# Tuning a nanobody against a LytR/AlgR family response regulator

A glutamine on a short loop sat at the center of this site, flanked by strands on one side and a helix with hydrophobic side chains on the other. The target was a LytR/AlgR family response regulator transcription factor from Tellurirhabdus bombi, possibly just one domain of it, and the binder was a 118-residue nanobody. All structures and binding effects here were computed, and only experiments could confirm them.

Target sequence: MKKDILVYLTGEGNYTWLHYLDGNKHLTAQTLKFLQTLLPNYIRIHKSILVNPACIRMIRAFPDSLSGAVVLHDGTELPVSRRRWASMRGQLMRTHYSMKPAYS

Starting nanobody: EVQLVESGGGLVQPGGSLRLSCAASGYTVSDFAMGWYRQAPGKGREFVAAILDSGITLYADSVKGRFTISRDNSKNTVYLQMNSLRAEDTAVYYCAAQRYGSDEMDYWGQGTQVTVSS

The predicted pose of the binder on its target:
């Protein structure tokens, strides 16, 4: 259906919430790691969060805590874990620029 | 124990359609995730489509809009309807099924050949 755009996933043990653009969410009995194998273009920004890069509006850095966040088009802010921020902040910034200049 | 048997492969012209079937035994098709993967000569196995326990479907970008995964619980079978076939869809197609809590597909069929050629 036209409104079935998957925006981000949040893991909860052996279960994962799938969050859709229309605001609906569905619980499914798969680990976040398993679903990541089916969504190779999605970005694992947190131990428990996988995000659709096409739905990222901007990347926000928090220098004081050496961490960051992704901000979605609806204003939702999802944390990037410190470990993942340290290892991938350059890639996140390049992905943001190369796909769309949503930084504003 | 768990067996997945694919059928419905064959030779088809570009633009044609095929319907693959995956009959399961020792596994209930609605319990966890099931899906289709494919492997072309000289390439790695790639994800095509999956149907989750909830009925949610996921597709590789290369097949979205052309392929439809579905299941029939009464026949314990998962299907892949493939429309608008292209030469790059030529591959051996594998049915796969997830074990509870697994980070990967655990059970695999032996595959069925799909060849798209003029």

Numbering runs sequentially along each chain rather than following an antibody scheme. The central glutamine was target Gln30, approached by all three of the nanobody's CDR loops. CDR2 also covered the target's strands, CDR3 reached its Thr31, Lys33 and Phe34, and the framework met its Leu38 and Asn41. Each round was built on and compared with the incumbent, the best design up to that point.

## CDR1 and CDR2 around the central glutamine

Round 1 tried Ala33Gly in CDR1, which was predicted to be neutral. The alanine had rested against target Gln30 and Phe34, whereas glycine only grazed Gln30, and binder Leu58 also lost touch with target Leu38. These contacts apparently contributed little. The starting design remained the incumbent.

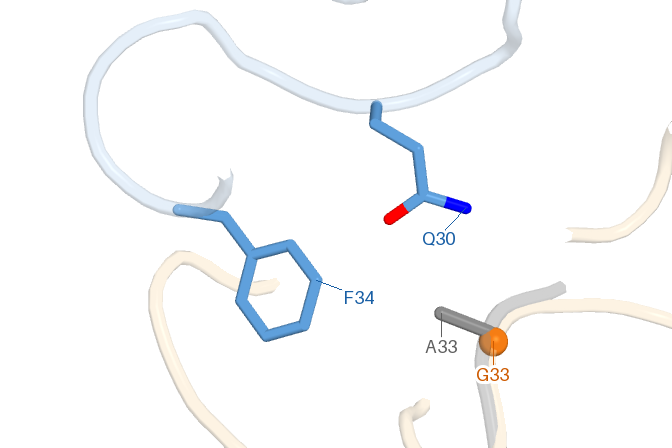
Ala33Gly beside target Gln30 and Phe34, with the old side chain in gray, the new one in orange and target residues in blue. In every panel, a dashed line is a polar contact in that particular model; a bond that most other predictions lack is treated as absent in the text.

In round 2, Leu52Ala in CDR2 was predicted to bind worse and was discarded. Leucine had filled the space between target Thr28, Gln30 and Leu35. Alanine just brushed the first two and fell short of Leu35, so the likely cost was lost hydrophobic burial.

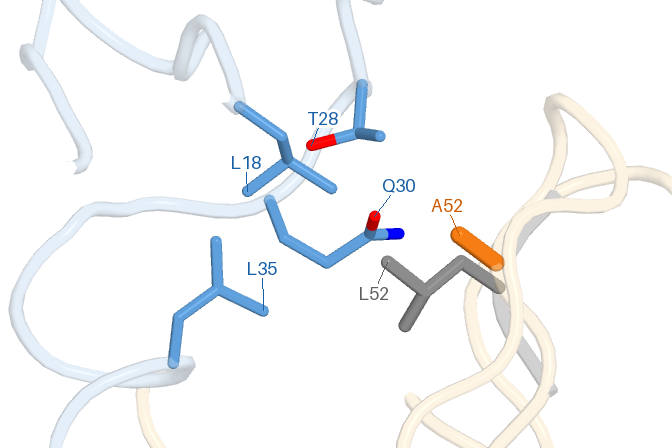
Leu52Ala with target Leu18, Thr28, Gln30 and Leu35.

Round 3 brought Ile56Tyr, also in CDR2, and it was predicted to be deleterious. Isoleucine had lain against target Leu18 and His26 on the strands. Tyrosine gave up both for contact with target Tyr20, suggesting that the large ring could not settle into the same spot. Ile56 stayed.

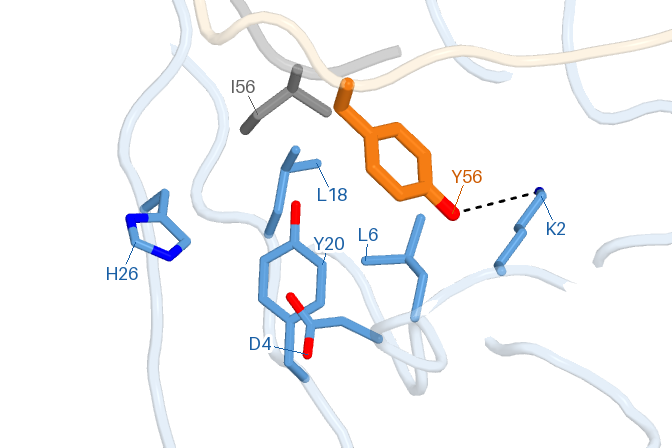
Ile56Tyr with target residues including Leu18, Tyr20 and His26.

Round 4 combined Asp53Thr/Thr57Leu/Tyr100Arg, and the trio was predicted to bind better. In CDR2, Asp53 had only skimmed target Thr28, Ala29 and Gln30, while Thr53 hydrogen-bonded to Gln30. Binder Ser54 also gained a hydrogen bond and close contact with target Thr28.

Position 57 had no lasting target contact before or after, and Arg100 in CDR3 had none where tyrosine had grazed target Asn14. A better seated CDR2 was a plausible explanation, but no single mutation could take the credit. All three went into the new incumbent.

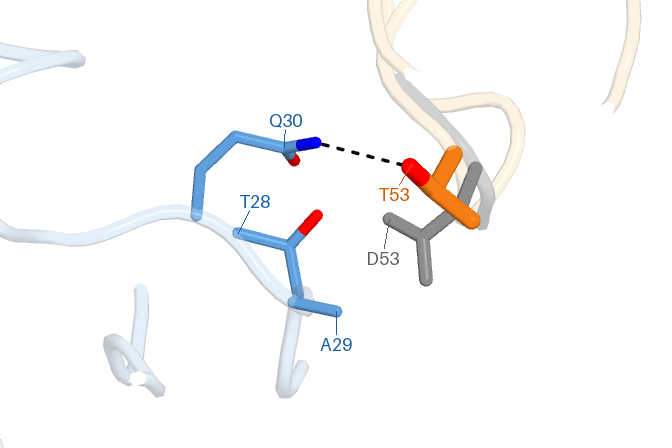
Asp53Thr with target Thr28, Ala29 and Gln30.

## The helix edge and the strand face

Asp103Asn in CDR3, tested in round 5, was predicted to be tolerated. Asparagine preserved the hydrogen bond to target Thr31 and the contact with target Lys33, but lost the salt bridge to that lysine. Exposed ion pairs often add little because water competes for both partners, which may have applied here. With no gain, Asp103 was retained.

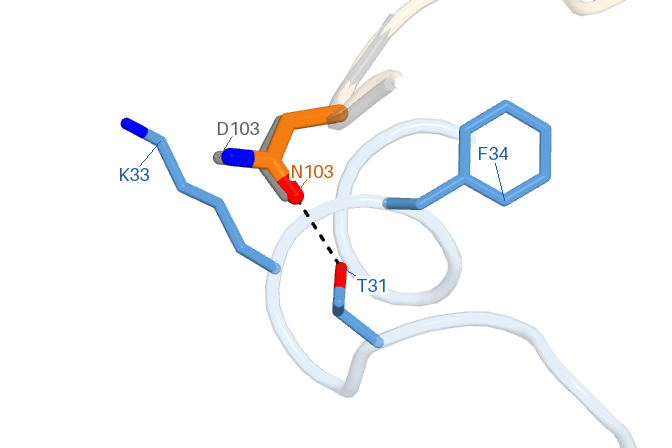
Asp103Asn with target Thr31, Lys33 and Phe34.

For round 6 the mutation was Ile56Asp, predicted to be advantageous. Aspartate kept isoleucine's contacts with target Leu18 and His26, reached target Tyr20, and hydrogen-bonded to both Tyr20 and His26. Nearby, binder Thr53 settled against target Ala29, and the backbone at binder positions 53 and 54 gained hydrogen bonds to target Gln30 and Thr28, respectively.

Tyrosine and histidine have polar groups on their rings that a hydrocarbon side chain cannot satisfy. A short carboxylate could, and it seemed to draw the neighboring loop closer as well. Asp56 was carried forward.

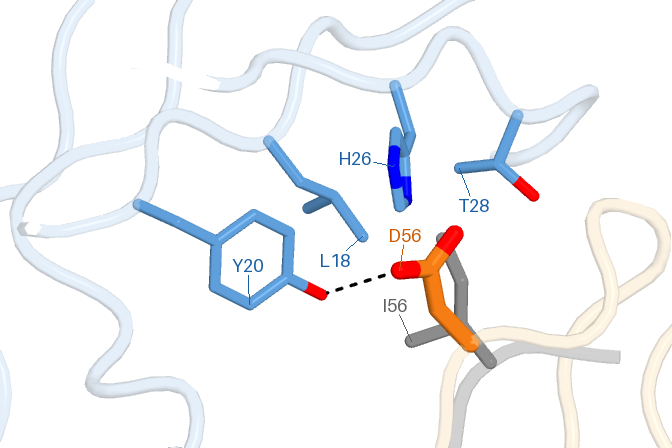
Ile56Asp with target Leu18, Tyr20, His26 and Thr28.

## Nonpolar positions in CDR1 and CDR2

Round 7 made Val29Ile in CDR1, with no predicted change in binding. Neither side chain held any consistent contact with the target, so the extra carbon presumably had nothing to engage. The incumbent stood.

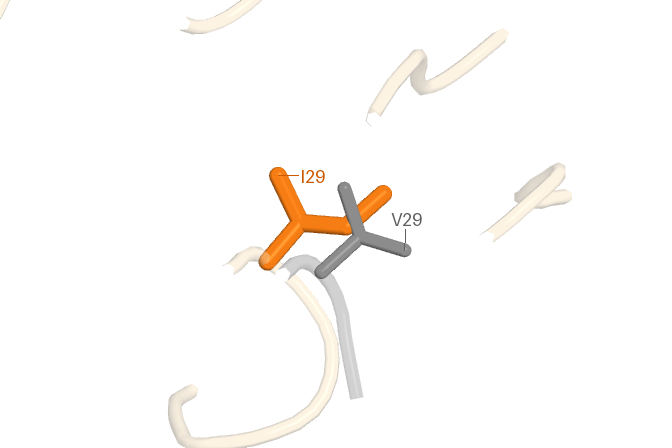
Val29Ile, with no target residue close enough to be drawn.

Leu52Ile followed in round 8 and was predicted to be neutral. Isoleucine maintained the contacts with target Thr28, Gln30 and Leu35 and added Leu18, while the backbone of binder Thr53 gained a hydrogen bond to Thr28. Against that, binder Ala33 parted from target Gln30 and binder Leu58 from target Leu39. Taken with the alanine result, this suggested that hydrophobic bulk mattered more than the exact branching. Leu52 was kept.

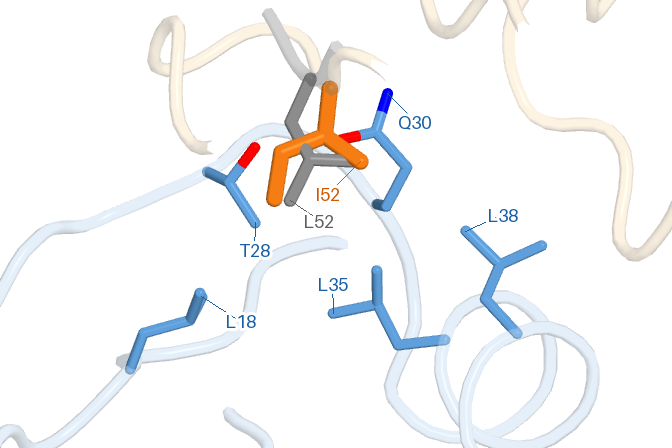
Leu52Ile with target Leu18, Thr28, Gln30, Leu35 and Leu38.

## CDR3 and the target's loops

Round 9 shortened a CDR3 side chain with Gln98Asn, a change predicted to be beneficial. Both amides hydrogen-bonded to target Gln30 and leaned on target Phe34, so the differences lay elsewhere. Binder Thr53 gained hydrogen bonds to target Thr28 and the Ala29 backbone, and binder Arg100 came to rest on Ala29. Contacts from binder Ala33 to target Phe34 and from binder Leu58 to target Leu39 disappeared.

The shorter amide may have let CDR2 and CDR3 close more snugly around the target loop. This design became the incumbent.

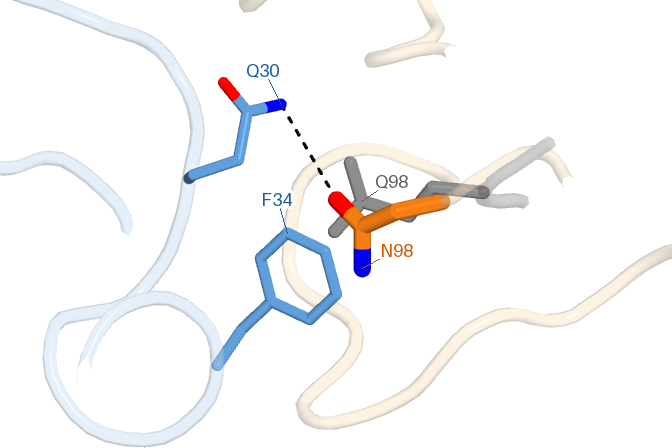
Gln98Asn with target Gln30 and Phe34.

Gly101Arg, in round 10, was predicted to bind about as well as the incumbent. Glycine had lightly touched target Asn14, Ala29 and Thr31, and arginine made firmer contact with Asn14 alone. There was evidently room for a long side chain but no clear reward, so glycine stayed.

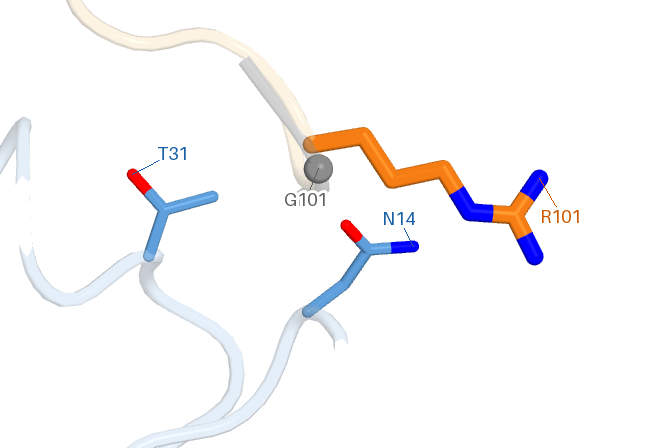
Gly101Arg with target Asn14 and Thr31.

Round 11 reversed a charge with Arg100Asp, and the design was predicted to bind far worse. Arginine's contact with target Ala29 vanished, and the aspartate instead formed a backbone-to-backbone hydrogen bond with target Gly13. That exchange hardly explained so large a drop. Losing the long side chain, adding a negative charge or shifting the pose could each have contributed. Arg100 was retained.

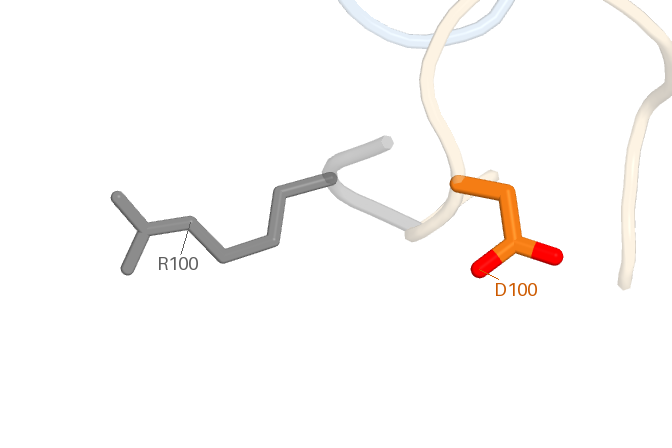
Arg100Asp, with the old binder laid onto the new pose and no target residue close enough to be drawn.

Round 12 repeated Asp103Asn on the newer incumbent, and again it was predicted to be neutral. The hydrogen bond to target Thr31 and the contact with target Lys33 survived without the salt bridge. The charge thus looked dispensable in both backgrounds, though the incumbent kept its aspartate.

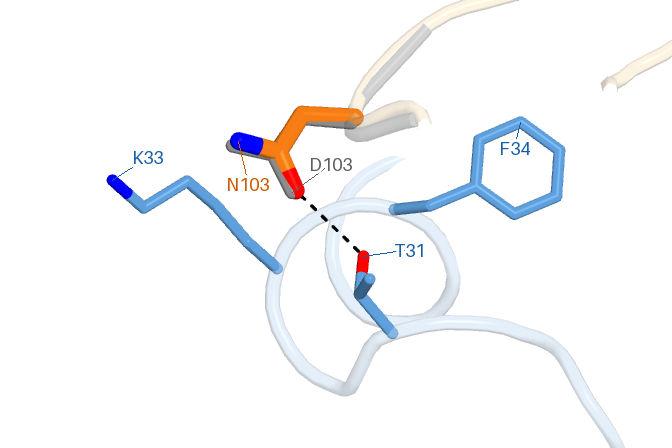
Asp103Asn on the newer incumbent, with target Thr31, Lys33 and Phe34.

In round 13, Thr53Asn/Asn98Trp/Ser102His was predicted to be severely damaging. Asn53 hydrogen-bonded to target Gln30 but lacked threonine's links to Thr28 and Ala29. Trp98 still lay against target Phe34 but lost the hydrogen bond to Gln30, and His102, like serine, only skimmed target Thr31 and Phe34. Binder Ser54 lost its backbone hydrogen bond to Thr28, while binder Gly101 gained one to the Ala29 backbone.

A bulky indole may have disrupted the polar network around Gln30, but the blame could not be divided among the mutations. None was kept.

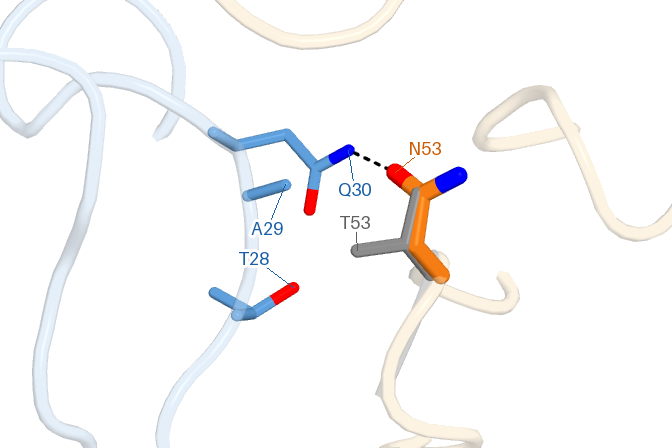
Thr53Asn with target Thr28, Ala29 and Gln30.

Round 14 tested Glu104Gly, which was predicted to be tolerated. Glutamate and glycine alike made only glancing contact with target Phe34, consistent with a peripheral CDR3 position. The incumbent was unchanged.

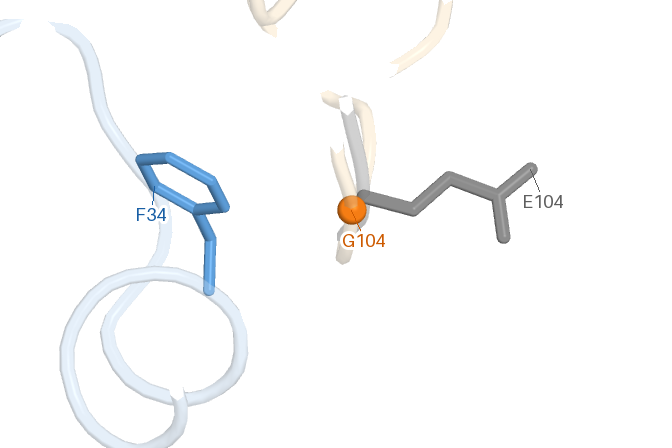
Glu104Gly with target Phe34.

## CDR2 along the strands and central loop

Asp56Leu came in round 15 and was predicted to be deleterious. Leucine could not reproduce the hydrogen bonds to target Tyr20 and His26, and merely brushed Leu18 and Tyr20. Binder Thr53 also slipped off target Ala29, and binder Ser54 lost its backbone hydrogen bond to target Thr28. This supported the idea that Asp56 steadied the surrounding loop, and the aspartate stayed.

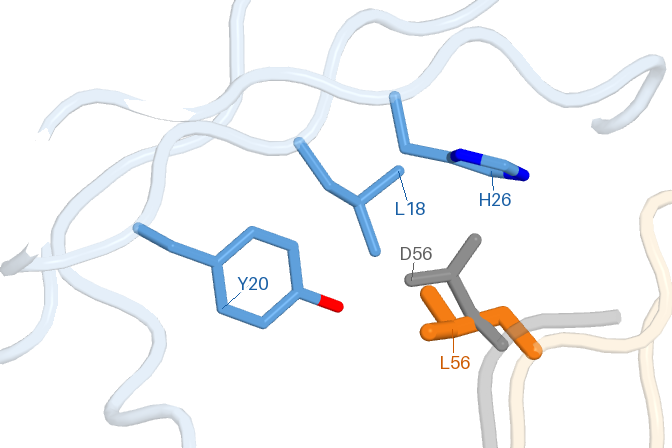
Asp56Leu with target Leu18, Tyr20 and His26.

Round 16 tried Asp56Thr, and this design was predicted to bind worse. Threonine retained contact with target Leu18 but engaged neither Tyr20 nor His26. Being small and polar was apparently insufficient without the carboxylate's reach and hydrogen-bonding geometry. The mutation was dropped.

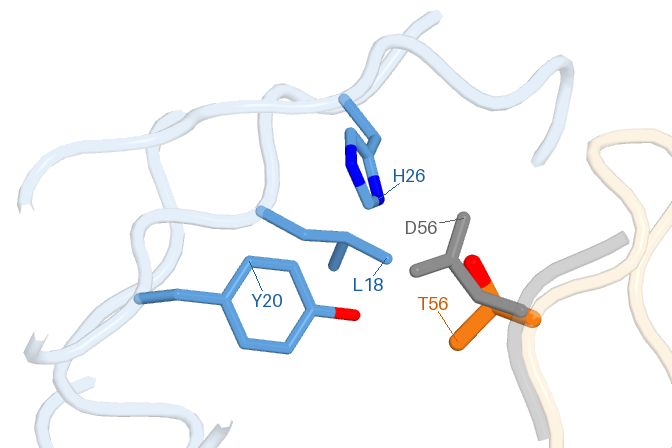
Asp56Thr with target Leu18, Tyr20 and His26.

Round 17 restored three starting residues with Thr53Asp/Asn98Gln/Arg100Tyr, a combination predicted to be damaging. Asp53 still hydrogen-bonded to target Thr28, Gln30 and the Ala29 backbone, and Gln98 matched asparagine's contacts. However, Tyr100 had no stable contact where arginine had met target Ala29, and binder Ser54 lost its hydrogen bonds to Thr28. Binder Ala33 also traded target Gln30 for Phe34. The outcome agreed with rounds 4 and 9 without isolating a cause, and the incumbent held.

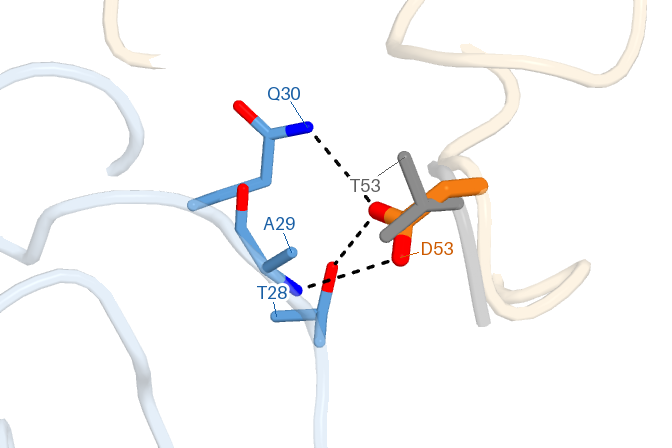
Thr53Asp with target Thr28, Ala29 and Gln30.

In round 18, Thr53Leu was predicted to be neutral. Leucine lost the hydrogen bonds to target Thr28 and the Ala29 backbone, but nestled against Ala29 and Gln30 and kept its own backbone hydrogen bond to Gln30. Packing could apparently stand in for threonine's hydroxyl, a caution against crediting every modelled hydrogen bond. Thr53 remained.

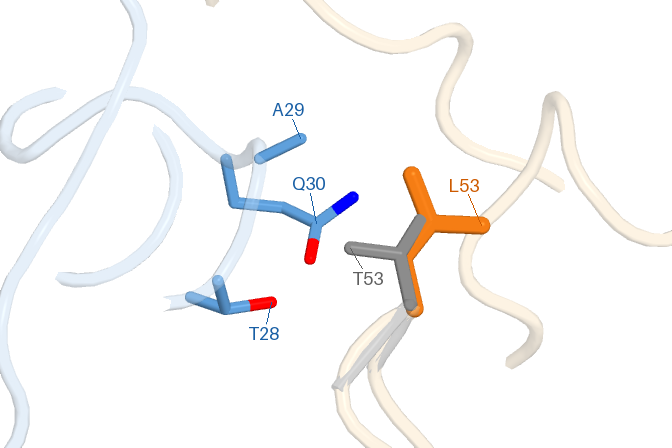
Thr53Leu with target Thr28, Ala29 and Gln30.

## What this target wants from a binder

The best design overall came from round 9 and carried Asp53Thr/Ile56Asp/Thr57Leu/Gln98Asn/Tyr100Arg. It was predicted to bind far better than the starting nanobody, with a confidently modelled interface.

Final nanobody: EVQLVESGGGLVQPGGSLRLSCAASGYTVSDFAMGWYRQAPGKGREFVAAILTSGDLLYADSVKGRFTISRDNSKNTVYLQMNSLRAEDTAVYYCAANRRGSDEMDYWGQGTQVTVSS

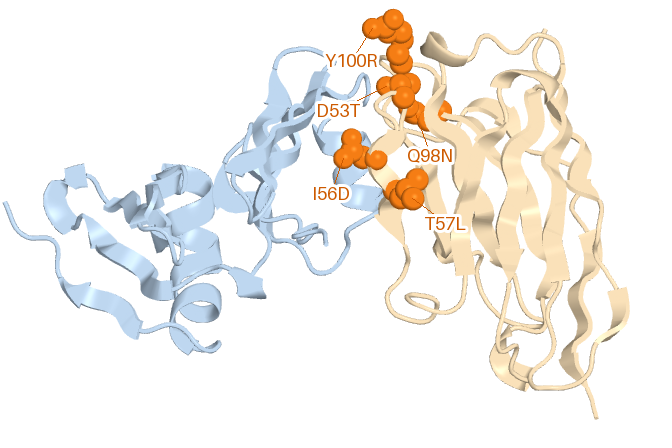
The whole final complex, with the target in pale blue, the binder in pale orange and side chains that differ from the start as orange spheres.

The predictions favored a close fit around target Thr28, Ala29 and Gln30, anchored on the neighboring strands. In CDR2, that meant a bulky aliphatic residue at 52, either leucine or isoleucine, and aspartate at 56 to pair with target Tyr20 and His26. Position 53 accepted threonine or leucine, with binder Ser54 hydrogen-bonding to Thr28 beside it.

In CDR3, they favored the short amide of asparagine at 98, facing target Gln30 and Phe34, and arginine at 100, near Ala29. Binder positions 29, 33, 101 and 104 tolerated the substitutions tried, and 103 did not need its charge. Binder Phe47 and Leu58 against target Leu38, Met105 against Phe34, and Asp61 bonded to Asn41 completed the modelled interface, but were never varied.

The changes to avoid, by these predictions, were shrinking position 52 to alanine, replacing Asp56 with a hydrophobic residue or threonine, and especially putting aspartate at 100. Tryptophan at 98 was also suspect, although it was only seen alongside other mutations.